A minibinder against a bacterial methylated-DNA--protein-cysteine methyltransferase

The surface that the binder covers on this methylated-DNA--protein-cysteine methyltransferase, a bacterial DNA repair enzyme, is made of helices and their adjoining loops. Much of it is positively charged, with arginines surrounding an exposed leucine and a histidine. All structures and outcomes here come from computer modelling, and none has been measured.

Target sequence: MDAAALDDAVRRHFAIAAAHPDGLSLGILDSPLGPLLAATDHAAVVLLEFAEPARLDRQLQRLRLHFPMAASLRDSPLLGQLKRELQQYFDGTRTRFDVPLSFPGTPFQRRVWQQLLTIPYGETRAYEDLAAELGAVSAARAVGTANGSNRLAILIPCHRVVNKNGSLGGYGGGLWRKQHLLTLESAQRSLL

Starting binder, 64 residues: MKIKVKQFVRKNGTLYFIVKNPDGTEKEFDTFQELFEYLRENYFPDILDDDELEDKIIDIIEIQ

Here is the predicted structure of the unmutated complex.
Amino acid sequence: MDAAALDDAVRRHFAIAAAHPDGLSLGILDSPLGPLLAATDHAAVVLLEFAEPARLDRQLQRLRLHFPMAASLRDSPLLGQLKRELQQYFDGTRTRFDVPLSFPGTPFQRRVWQQLLTIPYGETRAYEDLAAELGAVSAARAVGTANGSNRLAILIPCHRVVNKNGSLGGYGGGLWRKQHLLTLESAQRSLL
Amino acid sequence: MKIKVKQFVRKNGTLYFIVKNPDGTEKEFDTFQELFEYLRENYFPDILDDDELEDKIIDIIEIQ
């Protein structure tokens, strides 16, 4: 996916402008696992999702529902920081992210996502164990649904949640990406 | 059961929504989150996946 394709798609859903106090900065960030659609407001990263041409319009439609029509395609300090931290992560030199995150959602979604942030780099948790930690032992399916609703791929480490038997379960970016992320983290953990 | 969901853009670029219920009543929502919760509770209680419901709502929204 190239910059012209992103520009065309964004113009279908947003009004392109210089930076706006209430608007988003949008960009495509390269990764070894394919391009990532990134969005920031003035204070934090609000979206990081693997981008594919067939899904891009729907991803932008969803984003537009929650944010004002104005968007900027110019670089921003937060997008620059995110790009640098992701490069370091994929290079194997970063295990924690410093870029500020914003992840609004239902109280239950936020509890799940906050618990995901506690899973250390290179470790995993089972869906059932995560549900038990949240006091929702009978709600492993609901935990899985909230895990799958994560809008901040990699940054909120939903890829670190797997089935009790070790199988991957689901991943919004595809199981091949989930496997790559887990393999990367496992290999780098052995060098710490 | 046919509902109509209309999306409007405010001067500041934010969205608001109006639902026309089958009985002819209308309800206004200041945010998509409020619209989402209303539609889940009143029309789509069996759709548990948030992304699936969001996609369904997007498909029925009439942009003004």

At the start, the binder's second helix faces the target's R58, R62 and R151 with a run of acidic side chains. The binder's L15, F17, F32 and I58 gather around the target's L65, and its first two strands reach the target's P68 and M69. Each variant is built on the parent, the best design so far, and compared with it. Swaps always name binder positions.

The first variant is I58Y. In the parent, I58 lies on the second helix and rests against the target's R58, Q61, R62 and L65. Here is the prediction for I58Y: binding is sharply down. The model cannot place the variant on the target with confidence. Isoleucine suits a site lined by leucine and the stems of long polar side chains, and a tyrosine ring is probably too big for it. The parent stays.

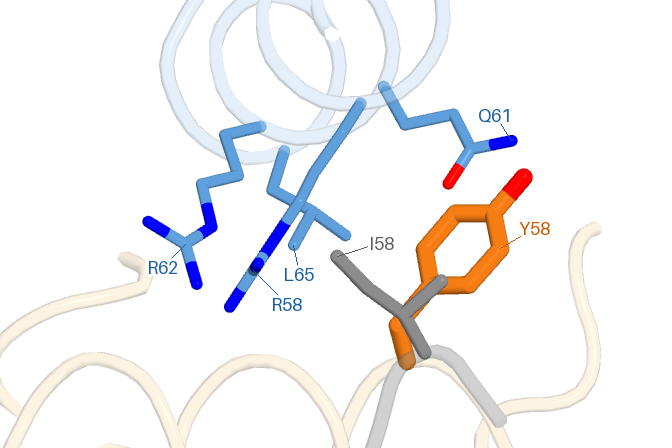
I58Y beside the target's R58, Q61, R62 and L65, with the old side chain in gray, the new one in orange and target residues in blue. The close-ups each come from a single predicted structure, whose polar contacts are dashed; a bond that most other predictions lack is treated as absent in the text.

Next comes I3L+Q33Y+E62N. Q33 is on the binder's first helix, I3 and E62 are in loops, and none makes steady contact with the target. The swaps leave the binder's predicted hold much tighter. Y33 now lies against the target's G105, T106 and P107, while L3 and N62 remain out of contact. The strands also adjust: the binder's Q7 gains a hydrogen bond to the backbone of the target's R64, G13 loses one, and V9 reaches the target's P68. A flat ring covering a glycine and proline patch is a plausible source of the gain, but no variant separates the three swaps. All three are carried into the new parent.

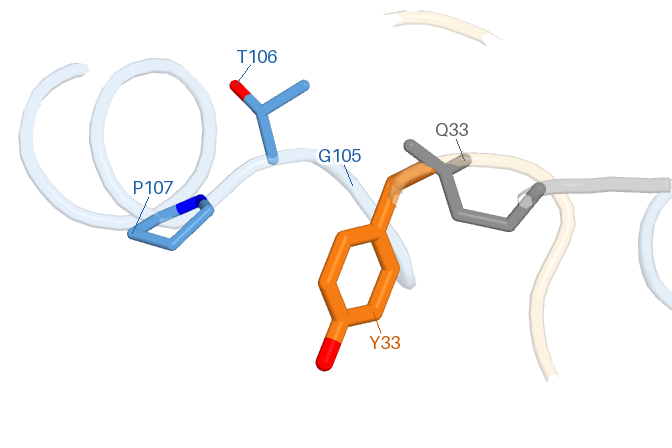
Q33Y with the target's G105, T106 and P107.

F32V shrinks a first-helix residue that sits against the target's L65 and H66. This variant shows far poorer predicted binding. V32 still touches both residues, but the binder's F36 and E37 lose the target's T106, and F36 meets L65 instead. Valine likely fills too little of the ring's space, letting the helix settle differently. F32 is kept.

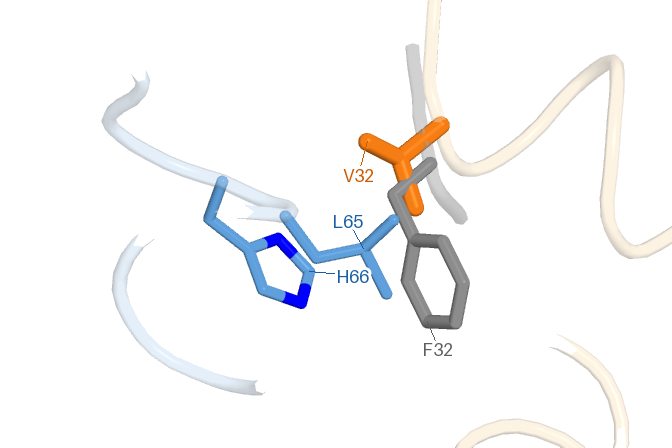
F32V with the target's L65 and H66.

Q7L+D51N+D55G alters the first strand and the second helix. Q7 hydrogen-bonds to the backbone of the target's R64. D51 touches the target's R62 and S149 and forms a salt bridge with R151, while D55 forms salt bridges with R58 and R62. The computed call is that binding is steeply down. No reliable bound arrangement emerges. The swaps remove a hydrogen-bonding amide and two negative charges, and put a flexible glycine in a helix, so several causes are possible. None is adopted.

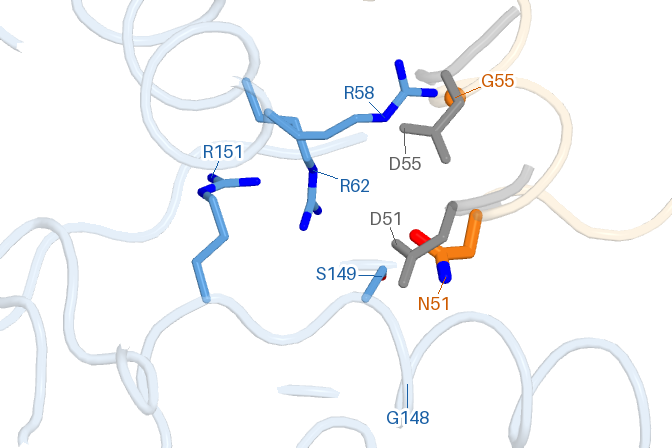
D51N and D55G near the target's R58, R62, G148, S149 and R151.

Q7L is then tried alone, replacing the glutamine that bonds to the target's R64 backbone. It leaves the modelled hold much looser. L7 only grazes the target's R64 and L65, and the binder's I63 loses R64. Leucine's side chain cannot hydrogen-bond to a backbone, which probably explains the cost. This swap could also account for much of the previous variant's loss. Q7 stays.

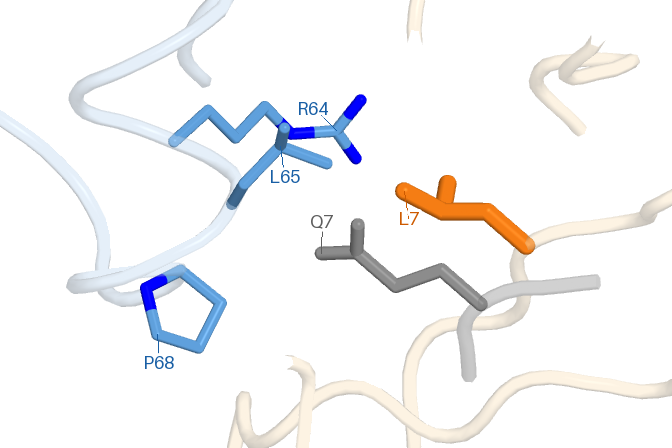
Q7L with the target's R64, L65 and P68.

D55Y replaces the second-helix aspartate that pairs with the target's R58 and R62. The variant shows much poorer predicted binding, and its position on the target is uncertain. Tyrosine removes the charge that complements these arginines and adds bulk between them. Both this and the earlier variant containing D55G fit a need for an acid here. The parent is unchanged.

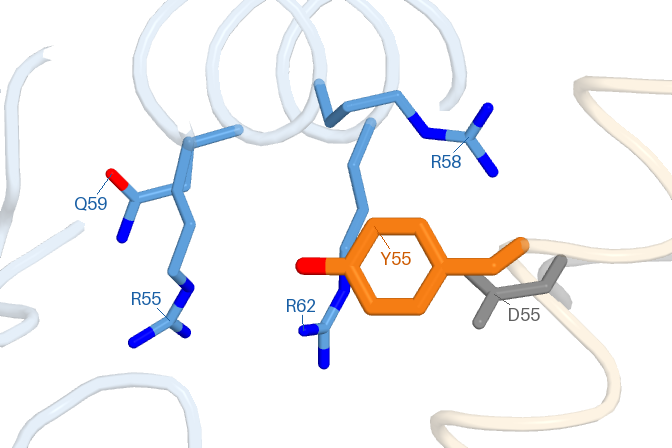
D55Y among the target's R55, R58, Q59 and R62.

L15F+D49E+D51V changes three contacting residues. L15, on the second strand, lies against the target's H66 and P68. D49, in a loop, hydrogen-bonds to the target's T145, and D51 pairs with R151. Binding is predicted to be far down, and the model finds no dependable way to dock the variant. The ring may crowd the target's loop, the longer acid may overshoot T145, or valine may suit its polar surroundings badly. These causes cannot be told apart, and all three swaps are dropped.

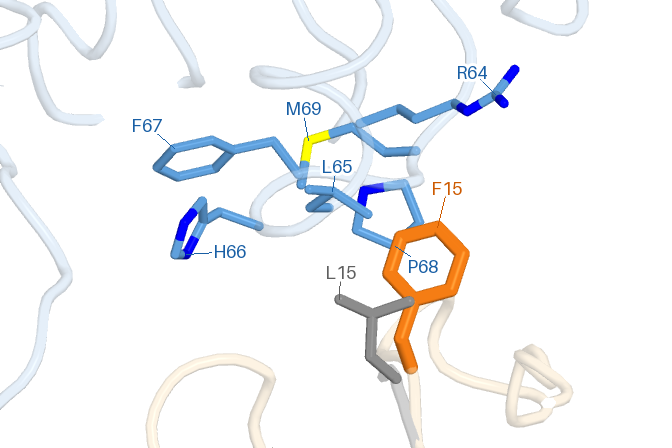
L15F, with the variant laid onto the parent's pose, near the target's R64, L65, H66, F67, P68 and M69.

F36W enlarges a first-helix ring that rests on the target's T106. It leaves the expected hold looser. W36 still touches T106, but the binder's strands lose contacts: Q7 with the target's R64 backbone, V9 with P68 and L15 with H66. The larger ring may tilt the binder enough to disturb that side of the interface. F36 remains.

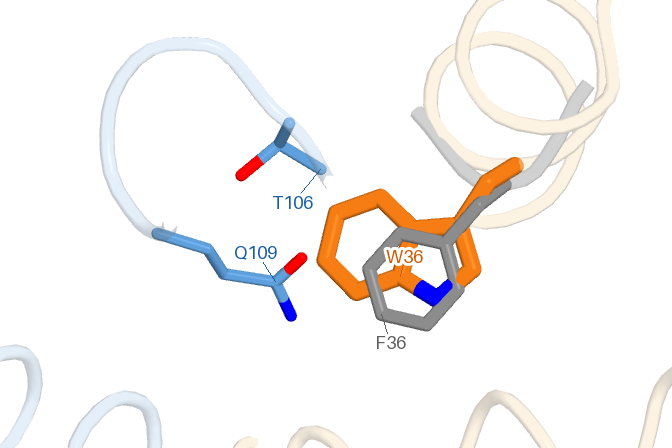
F36W with the target's T106 and Q109.

In L15R+I58F+I63M, all three old residues make nonpolar contacts. L15 meets the target's H66 and P68, I58 sits among R58, Q61, R62 and L65, and I63 leans on R64 from a loop. The variant shows far poorer computed binding, with no trustworthy placement. F58 echoes the aromatic swap that fares badly on its own, and R15 brings positive charge toward an already positive surface. Either could contribute, and the effect of M63 is unknown. The parent stands.

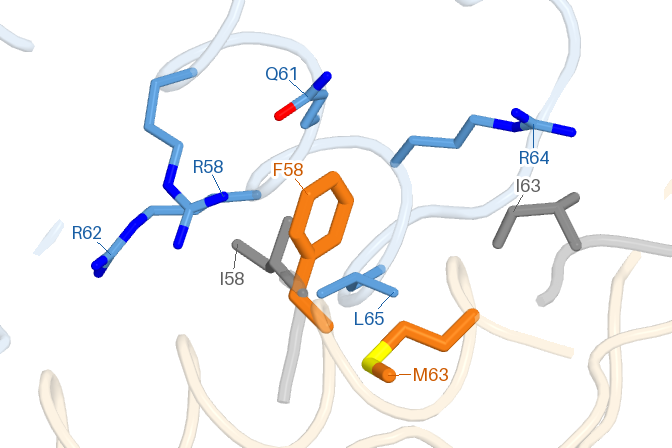
I58F and I63M with the target's R58, Q61, R62, R64 and L65.

D51T isolates the second-helix position where aspartate touches the target's R62 and S149 and pairs with R151. The prediction is that binding is up. T51 only brushes the target's R62, T145, G148 and S149, and the binder's E54 also loses its salt bridge to R151. These contacts do not explain the gain. It does suggest that position 51 needs no charge, so losing that charge need not be what hurts the variants containing D51N or D51V. D51T joins the parent.

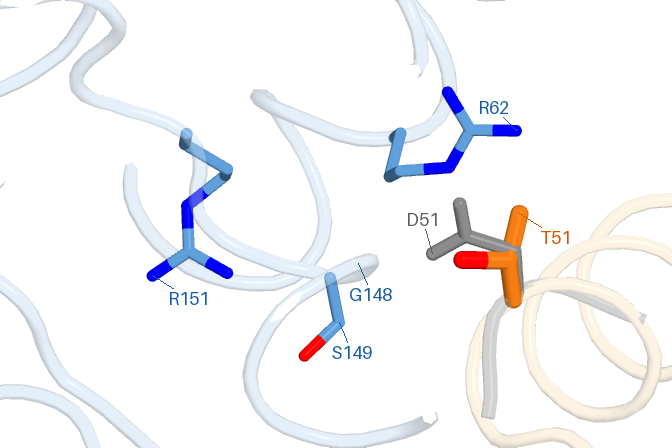
D51T with the target's R62, G148, S149 and R151.

E54S shortens the acid one helical turn along, which lies against the target's R62 and forms a salt bridge with it. The swap leaves the predicted hold much looser. S54 still touches R62 but cannot pair with its charge. The binder's strands also slip toward their starting arrangement, with G13 regaining its bond to the target's R64 and Q7 losing its own. Glutamate's reach and charge probably help set how the whole binder sits. E54 is retained.

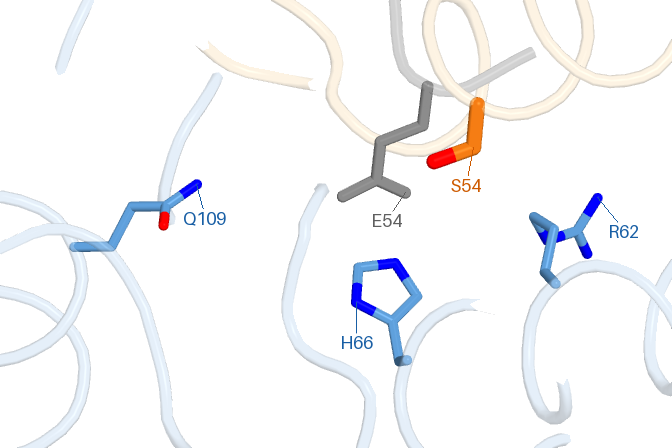
E54S with the target's R62, H66 and Q109.

L15P replaces the second-strand leucine that contacts the target's H66 and P68. This variant shows better predicted binding. P15 keeps both contacts, and the binder's Q7 adds hydrogen bonds to the target's R64 and to the backbone of L65. Proline often disrupts a strand, but here its compact ring may let the strands sit closer to the target. That would also fit the losses with larger F15 and R15, although both come with other swaps. L15P is carried forward.

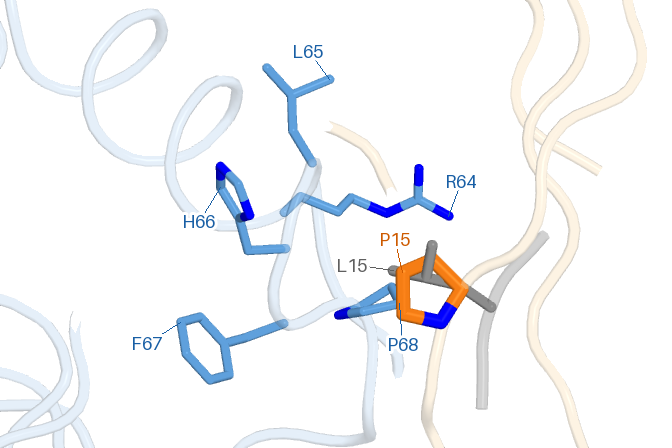
L15P with the target's R64, L65, H66, F67 and P68.

F17L changes a second-strand ring that makes only glancing contact with the target's L65. The modelled call is that binding is sharply down. L17 has no steady target contact, and the binder loses the added bond from Q7 to the target's R64, along with P15's contact with H66 and D55's close packing against R58. The loss is large for so light a contact, so F17 may matter mainly by supporting the binder's own structure. It stays.

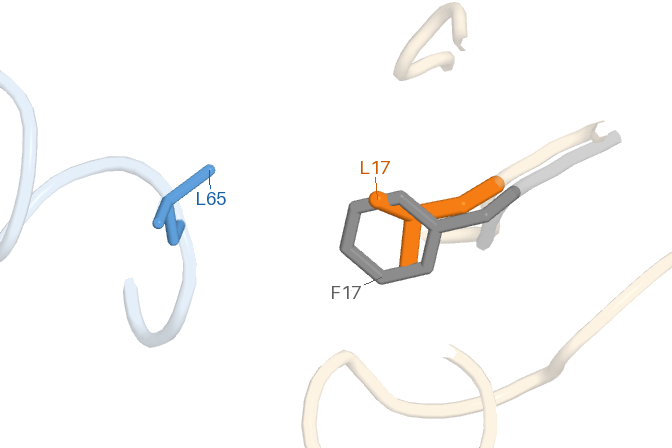
F17L near the target's L65.

F32V is tried again, now on the parent carrying T51 and P15, where F32 still lies against the target's L65 and H66. It leaves the predicted hold looser, though by less than before. V32 keeps both contacts, but the binder's P15 loses H66, Y33 loses the target's G105 and E37 loses T106. In both backgrounds the ring appears to keep its neighbors in position, and it is kept.

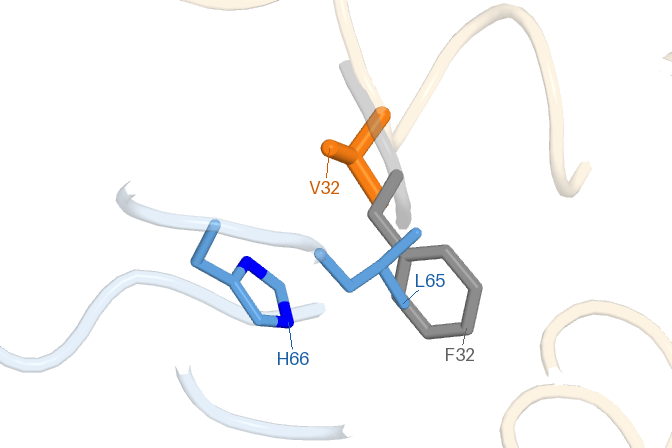
F32V in the updated parent, with the target's L65 and H66.

Y16W alters a second-strand residue with no steady target contact. The variant shows essentially unchanged predicted binding. W16 also stays clear of the target, and the binder's I63 loses its contact with the target's R64 at no evident cost. Exchanging aromatic rings away from the interface seems to matter little, and the parent is kept.

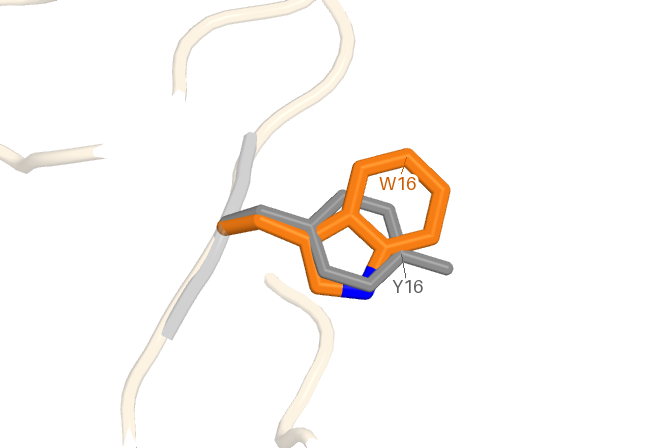
Y16W, with no target residue close enough to be drawn.

The best design overall carries I3L+L15P+Q33Y+D51T+E62N. It is predicted to bind far better than the start, with a confidently modelled interface.

Final binder: MKLKVKQFVRKNGTPYFIVKNPDGTEKEFDTFYELFEYLRENYFPDILDDTELEDKIIDIINIQ

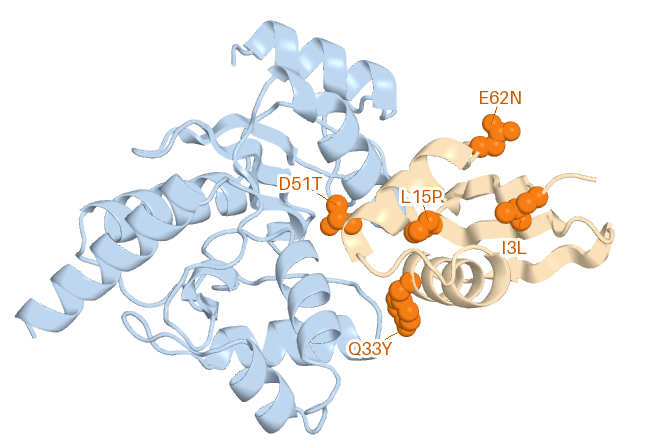
The whole final complex, with the target in pale blue, the binder in pale orange and side chains that differ from the start as orange spheres.

Against this target, the predictions favor acids at binder positions 54 and 55, facing the target's arginines. In the final model E54 pairs with R151, D55 with R58 and R62, and D59 with R58. More charge is not always better: position 51 prefers threonine to aspartate, and in the final model T51 hydrogen-bonds to R151. Nearby, the binder's D49 and D50 bond to the target's T145 and Q109, though neither is tested alone.

Around the target's L65, the predictions favor isoleucine at binder position 58 and phenylalanine at 32 and 17. They favor glutamine at 7 to bond with the target's R64 and L65 backbone, and compact proline at 15 against H66 and P68. The target's G105 to P107 patch is covered by the binder's Y33, F36 and E37, with Y33's benefit inferred from a combined swap. The changes they disfavor are aromatic bulk at 55 or 58, tryptophan at 36, smaller side chains at 17 or 32, and loss of the amide at 7 or the acids at 54 and 55.